# Designing a minibinder against a lipocalin-like domain-containing protein

The site on this lipocalin-like domain-containing protein posed a mixed chemical problem. Its strands and loops set charged side chains and exposed backbone, which give up water reluctantly, beside hydrophobic patches that favor burial. A 93-residue minibinder had to accommodate both. All structures were computed, and every verdict on binding came from a prediction of the interface, not a measurement.

Target sequence: MDERNQFIGIWRLMKWTAKQGDGQVLYPYGEDAVGQILYDAKGNVMVEIMKQQRKLFASNDFLHGTAEEILSAYNGFIAYCGTYDIDLVAKRVIHHIKISSFPNWVGQDQIRYYDFQNGSLRLRAPAIGTAQHELIWQKIQ

Starting binder: MEVKYKLSGIAEEEFESEEDLEEFLEEYEDEEIVEKIIEIIEKAIERVENGAKEQMVQKLVKNENEEYILVLYVKRVGDKLTAHVKLEENPPQ

Predicted structure:
Amino acid sequence: MDERNQFIGIWRLMKWTAKQGDGQVLYPYGEDAVGQILYDAKGNVMVEIMKQQRKLFASNDFLHGTAEEILSAYNGFIAYCGTYDIDLVAKRVIHHIKISSFPNWVGQDQIRYYDFQNGSLRLRAPAIGTAQHELIWQKIQ
Amino acid sequence: MEVKYKLSGIAEEEFESEEDLEEFLEEYEDEEIVEKIIEIIEKAIERVENGAKEQMVQKLVKNENEEYILVLYVKRVGDKLTAHVKLEENPPQ
């Protein structure tokens, strides 16, 4: 079975954790964070993750939030898209970011170590002097 | 500001200057790859020196023949900066 084909589809976020060096586990967007990642057969990747709770804009106009509303909306949401490559030997997927809600990621790569377990995809960010981020995704097609 | 460089992956070494890191990498990699790596490191250090709390950069660095994964983490430790530089071949051997 070709692991490249296993990536293709739409995946729902099940869990996002950040494990500290002392073993403490944090949830950057809370235990109930929601998200979706899509990998298509043409090499595109799309990612959206948000906190379950973000302030609604009182104006009901996305161009007219208060500073507090805009901050809440931004701090609880991350999205990016671009292309991806897979290294089957190192068990790595590389996301080449073209568009990102976090400006610093535009034109950068995101390296993820992967493994597949019982219909789930685990993606782990590189840890170099930082917390170990891990995201568990479940395929929904 | 004083920067300590911790290289990992292709080698395990520490350097007290960017020049020493660059010279080490030049013995290992070709000039084009080293130039790209140093430029990325310099930009990340500048951002932390100019007020960023820390800087994390991940980049596939390549030329016609080889590809490397750079994972760079720069932060303040006491009154110094530490640059953690991880380099791995892509794909690994």

Each variant was built on the best design so far and compared with it, and swaps were kept only where stated. Swapped residues always belong to the binder, and the partners they contact belong to the target.

1. In Tyr73→Val/Glu88→Asp, the original tyrosine lay against the target's Ile128, Gly129 and Thr130, while the glutamate made a salt bridge to Arg92 and a hydrogen bond to Tyr113. Predicted binding worsened. No reliable pose emerged. Both shorter side chains may have fallen short of their partners, but their effects could not be separated.

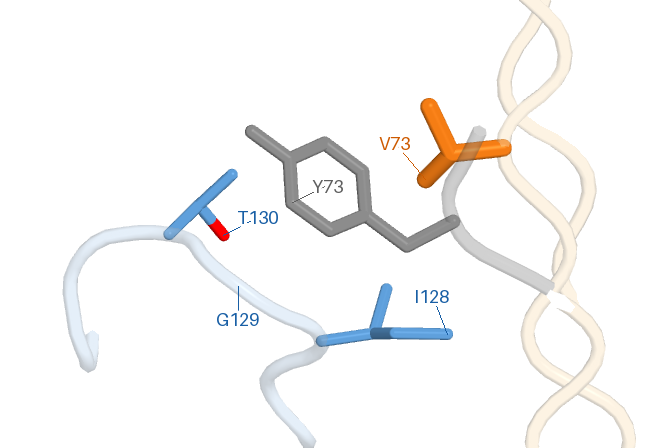
Tyr73→Val near target Ile128, Gly129 and Thr130, with the old side chain gray, the new one orange and target residues blue. These views use one predicted model apiece and draw its polar contacts as dashes; a bond that most other predictions lack is treated as absent in the text.

2. Asn90→Tyr replaced a loop residue that hydrogen-bonded to target Arg92. Predicted affinity was conserved. The ring rested on Asp87 and Ile94, perhaps offsetting the loss of that bond and of the one from binder Glu88 to target Tyr113.

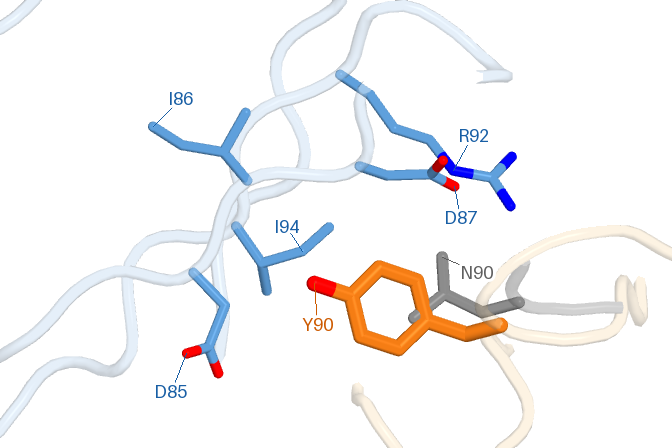
Asn90→Tyr with target Asp87, Arg92 and Ile94.

3. Gln58→Tyr altered a third-strand residue that paired backbones with target Asp109, hydrogen-bonded to the Ile111 backbone and leaned on Ile111 and Pro126. Computed affinity diminished. The complex could not be modelled confidently; a rigid ring probably fitted poorly so close to the target's backbone.

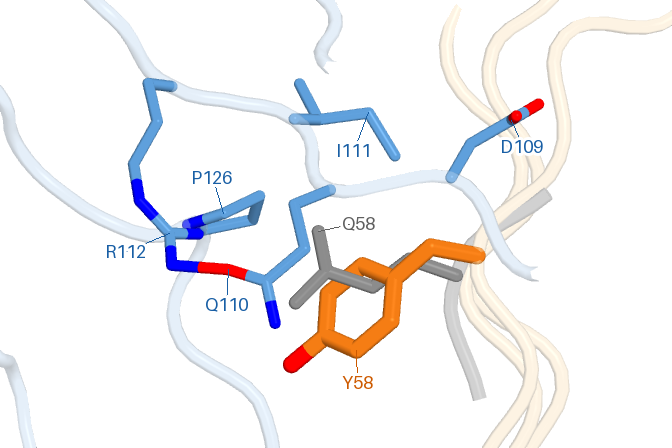
Gln58→Tyr with target Asp109, Ile111 and Pro126.

4. Glu89→Asp shortened a residue that held target Arg92 through a backbone hydrogen bond. The target was predicted to be engaged as well as before. Aspartate only grazed Arg92, suggesting that this bond contributed little.

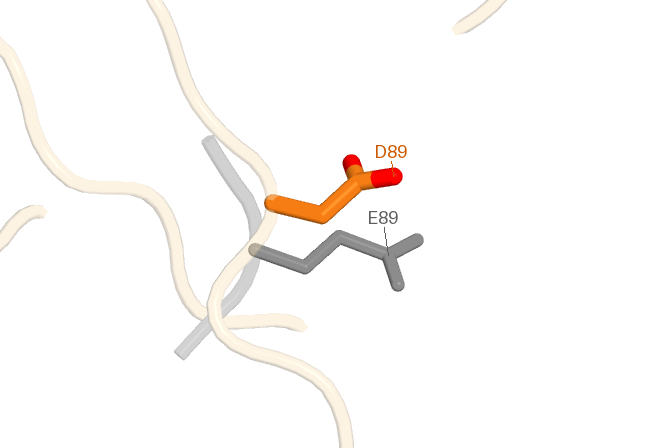
Glu89→Asp, with no target residue close enough to draw.

5. Lys59→Gln removed a charge that hydrogen-bonded to the backbone of target Gly107. Modelled binding held. Glutamine merely brushed Gln108, Asp109 and Ile111, so the lysine's bond appeared dispensable.

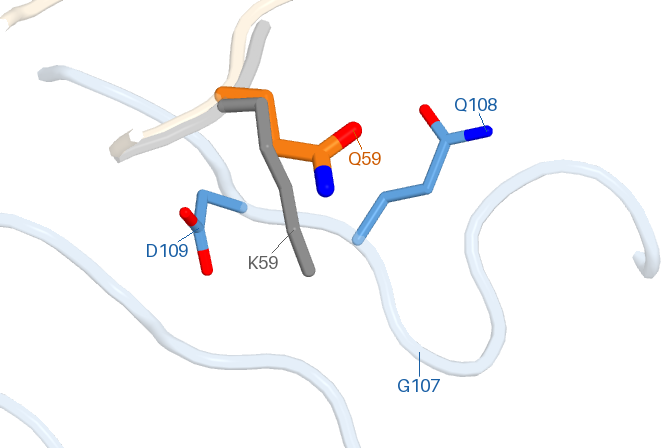
Lys59→Gln with target Gly107, Gln108 and Asp109.

6. Lys86→Leu changed a fifth-strand residue that scarcely reached target Ile128. Predicted affinity improved, and the swap was carried forward. Leucine touched Tyr113 and Ile128 only lightly. Elsewhere, binder Ile69 met target Arg92, while binder Met56 and Gln58 lost packing. Removing a charge beside a hydrophobic patch may have helped, but the contacts gave no clear explanation.

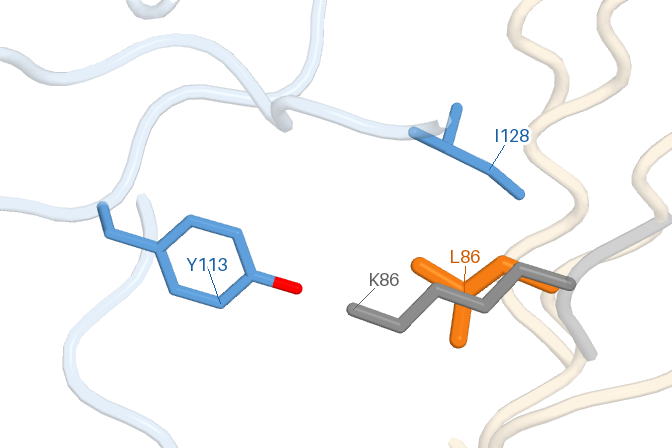
Lys86→Leu with target Tyr113 and Ile128.

7. Lys59→Tyr put a ring in place of the lysine bonded to target Gly107. The design retained its computed affinity. The tyrosine and binder Val57 settled against target Gln108, which also gained a backbone hydrogen bond with binder Gln58. As with glutamine, the position seemed tolerant.

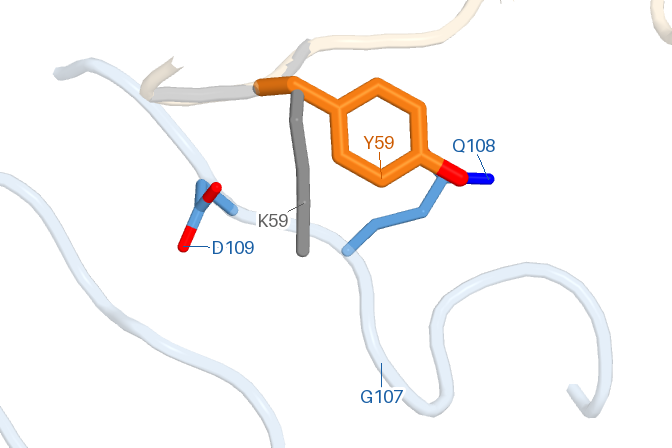
Lys59→Tyr with target Gly107, Gln108 and Asp109.

8. Ser8→Val changed a first-strand residue that just skimmed target Ile128. Predicted engagement was about the same. Valine was similarly peripheral, probably too distant to matter, although binder Leu60 gained contact with target Ile94.

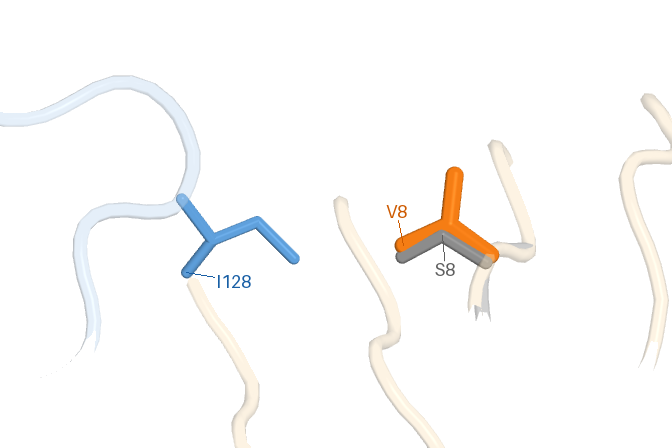
Ser8→Val with target Ile128.

9. Gln58→Ser trimmed the residue that bonded to the backbones of target Asp109 and Ile111. Modelled binding improved, and this became the best design so far. Serine kept the backbone pairing, added hydrogen bonds to Gln108 and the Asp109 backbone, and touched Gln110. Binder Lys59 also formed a salt bridge with target Asp109. The small side chain may have let the strand settle closer there.

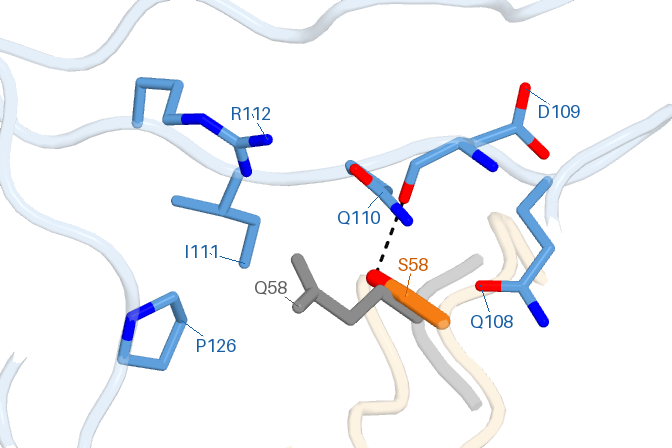
Gln58→Ser with target Gln108, Asp109, Gln110 and Ile111.

10. Leu60→His replaced a residue that nestled against target His96 and Asp109 and made a backbone hydrogen bond to the latter. Predicted affinity was severely compromised. No dependable pose was found. A flat, polar imidazole was probably a poor substitute for leucine's hydrophobic packing.

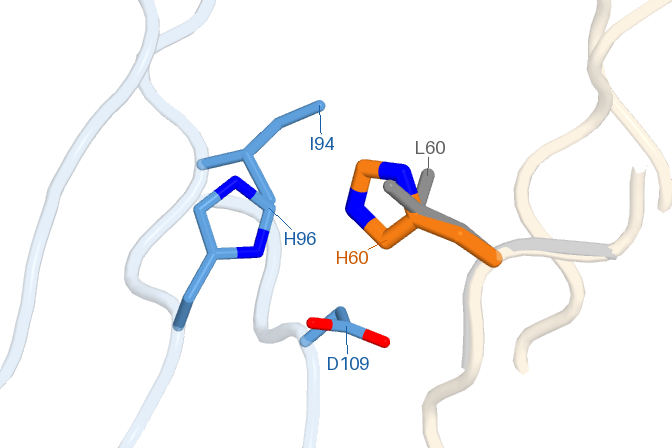
Leu60→His laid onto the earlier design's pose, with target Ile94, His96 and Asp109.

11. In His84→Glu/Pro91→His, the original histidine rested on target Ile128, and the loop proline hardly reached Asp87 and Arg92. Computed affinity rose, and both swaps were kept. Glu84 still lay on Ile128, while His91 made a backbone hydrogen bond to Asp87; a few contacts elsewhere lapsed. The new bond was a plausible contributor, but neither swap was tested alone.

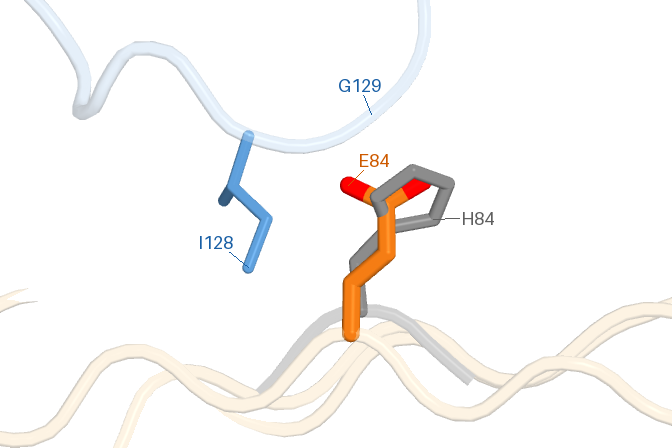
His84→Glu with target Ile128 and Gly129.

12. Leu86→Trp enlarged a residue in light contact with target Tyr113, Pro126 and Ile128. The target was predicted to be engaged less well. Tryptophan packed against Ile128, but binder Glu84 lost that contact and binder Glu88 lost its bond to target Tyr113. The indole apparently crowded its neighbors.

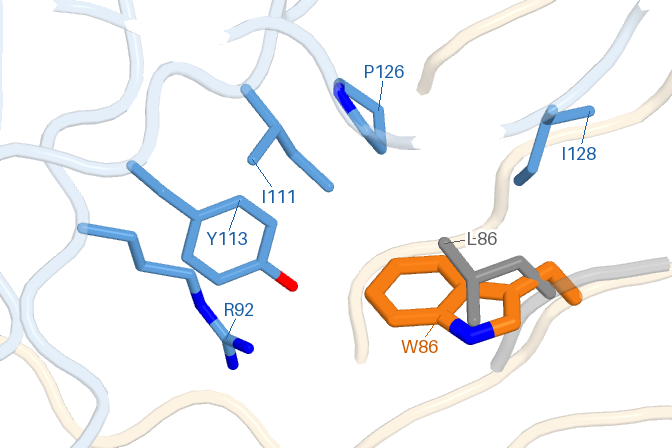
Leu86→Trp with target Tyr113, Pro126 and Ile128.

13. Glu88→Pro removed the carboxylate that linked target Arg92 and Tyr113. Modelled binding worsened sharply. Proline only brushed those residues and Ile111, and binder His91 lost its backbone bond to target Asp87. Both the missing charge and a distorted strand could have contributed.

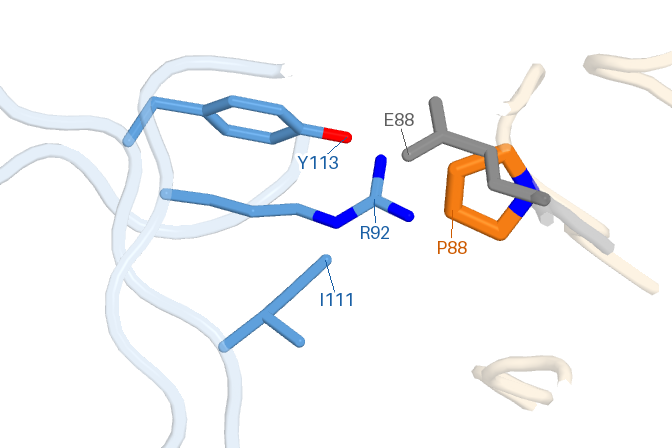
Glu88→Pro with target Arg92, Ile111 and Tyr113.

14. Ser58→Tyr replaced the serine bonded to target Gln108 and Asp109. Predicted affinity fell steeply. Tyrosine made only glancing contacts, and binder Lys59 and Leu60 lost their polar links to target Gly107 and Asp109. Echoing variant 3, the ring seemed to push the strand away.

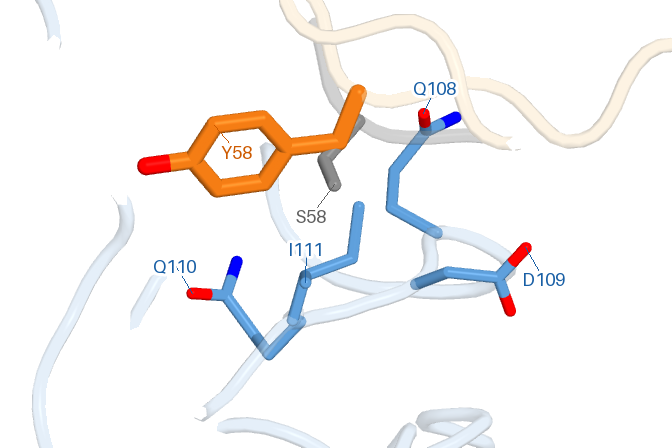
Ser58→Tyr with target Gln108, Asp109, Gln110 and Ile111.

15. In Val85→Ser/Asn90→His, the valine barely met target Ile128, and the asparagine hydrogen-bonded to Arg92. Computed affinity was retained. Serine stayed peripheral, while histidine kept the Arg92 bond, added one to Asp85 and lay against Asp87 and Ile94. These extra contacts did not translate into a gain for the pair.

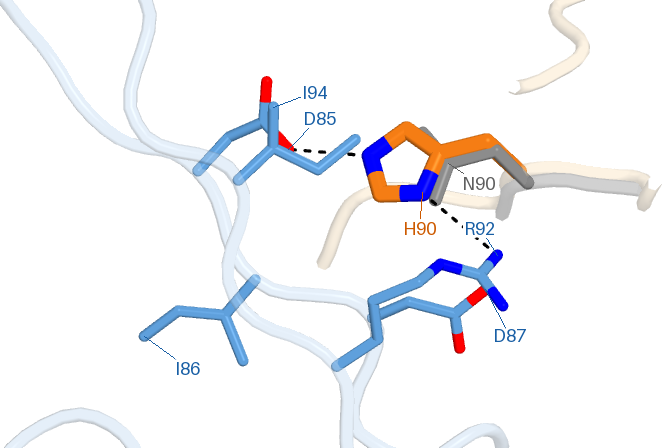
Asn90→His with target Asp85, Asp87, Arg92 and Ile94.

16. In Ile69→Pro/Asn90→Phe, the fourth-strand isoleucine covered target Arg92, Ile94 and Ile111, and the asparagine bonded to Arg92. Predicted engagement was far poorer. Proline kept only the two isoleucine contacts, and phenylalanine lay across Asp85, Ile86, Asp87 and Ile94. Proline, lacking a backbone NH, may have disrupted the binder's sheet, though either swap could have been costly.

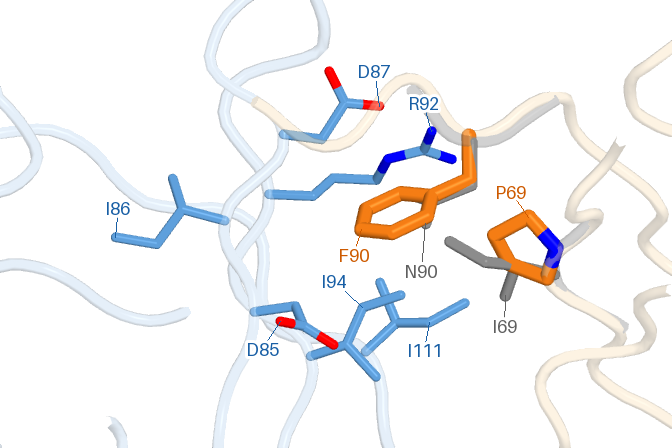
Ile69→Pro/Asn90→Phe with target Asp85, Asp87, Arg92, Ile94 and Ile111.

17. Ser58→Gln restored the starting residue in place of the serine bonded to target Gln108 and Asp109. Modelled binding improved, and the swap was kept. Glutamine again reached the Ile111 backbone and Pro126, although binder Lys59 lost its salt bridge. The contacts did not explain why both this swap and its reverse helped. The intervening changes at binder positions 84 and 91 may have mattered, or the predictions may simply have varied.

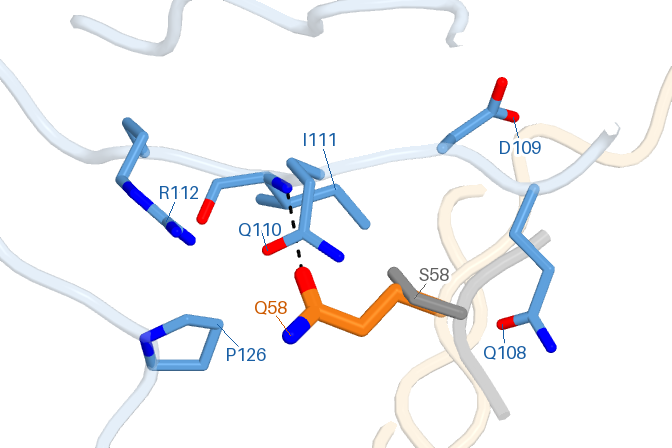
Ser58→Gln with target Gln108, Asp109, Ile111 and Pro126.

18. Asn90→Phe, this time alone, replaced the asparagine bonded to target Arg92. Predicted affinity was compromised. The ring again covered Asp85, Ile86, Asp87 and Ile94. Unlike tyrosine or histidine, it offered no polar group to this charged patch, a likely reason for the loss. The larger drop in variant 16 hinted that proline had added a cost, although binder position 58 also differed.

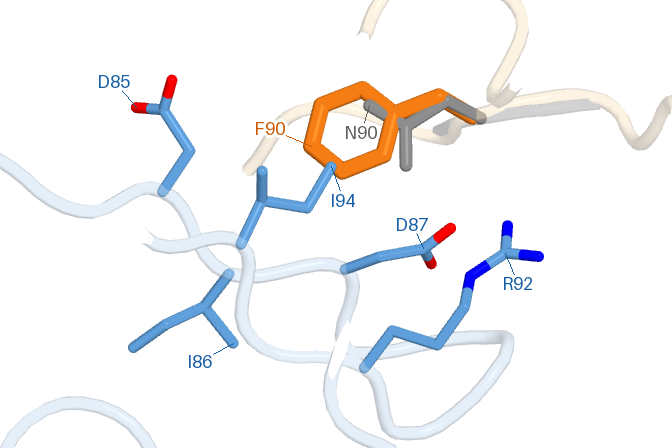
Asn90→Phe with target Asp85, Asp87, Arg92 and Ile94.

The best design overall was variant 17, which differed from the start by His84→Glu/Lys86→Leu/Pro91→His. It was predicted to bind far better than the starting design, with a confidently modelled interface.

Final binder: MEVKYKLSGIAEEEFESEEDLEEFLEEYEDEEIVEKIIEIIEKAIERVENGAKEQMVQKLVKNENEEYILVLYVKRVGDKLTAEVLLEENHPQ

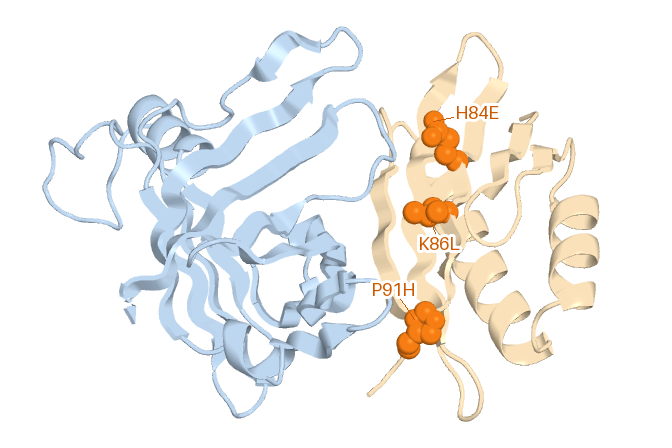
The final complex, with the target pale blue, the binder pale orange and side chains that differ from the start shown as orange spheres.

For this target, the predictions favored a binder strand paired with the backbone of target Asp109, carrying glutamine or serine at position 58 and leucine at 60. They also favored keeping binder Glu88, whose carboxylate reached target Arg92 and Tyr113. Binder Met56, Ile69, Val71 and Tyr73 supplied packing over target Ile111 and the loop around Pro126 and Ile128, though none was tested alone. Beside that patch, binder position 86 did best with a medium-sized hydrophobic side chain. Position 90 suited residues with a polar group, and Glu84 and His91 were favored as a pair. Binder positions 8, 59, 85 and 89 tolerated the swaps tried.

The predictions argued against tyrosine at binder position 58, histidine at 60, tryptophan at 86, proline at 88 and phenylalanine at 90. More tentatively, they disfavored proline at 69 and shortening positions 73 and 88 together. Extra packing was often no advantage when it came at the expense of existing hydrogen bonds.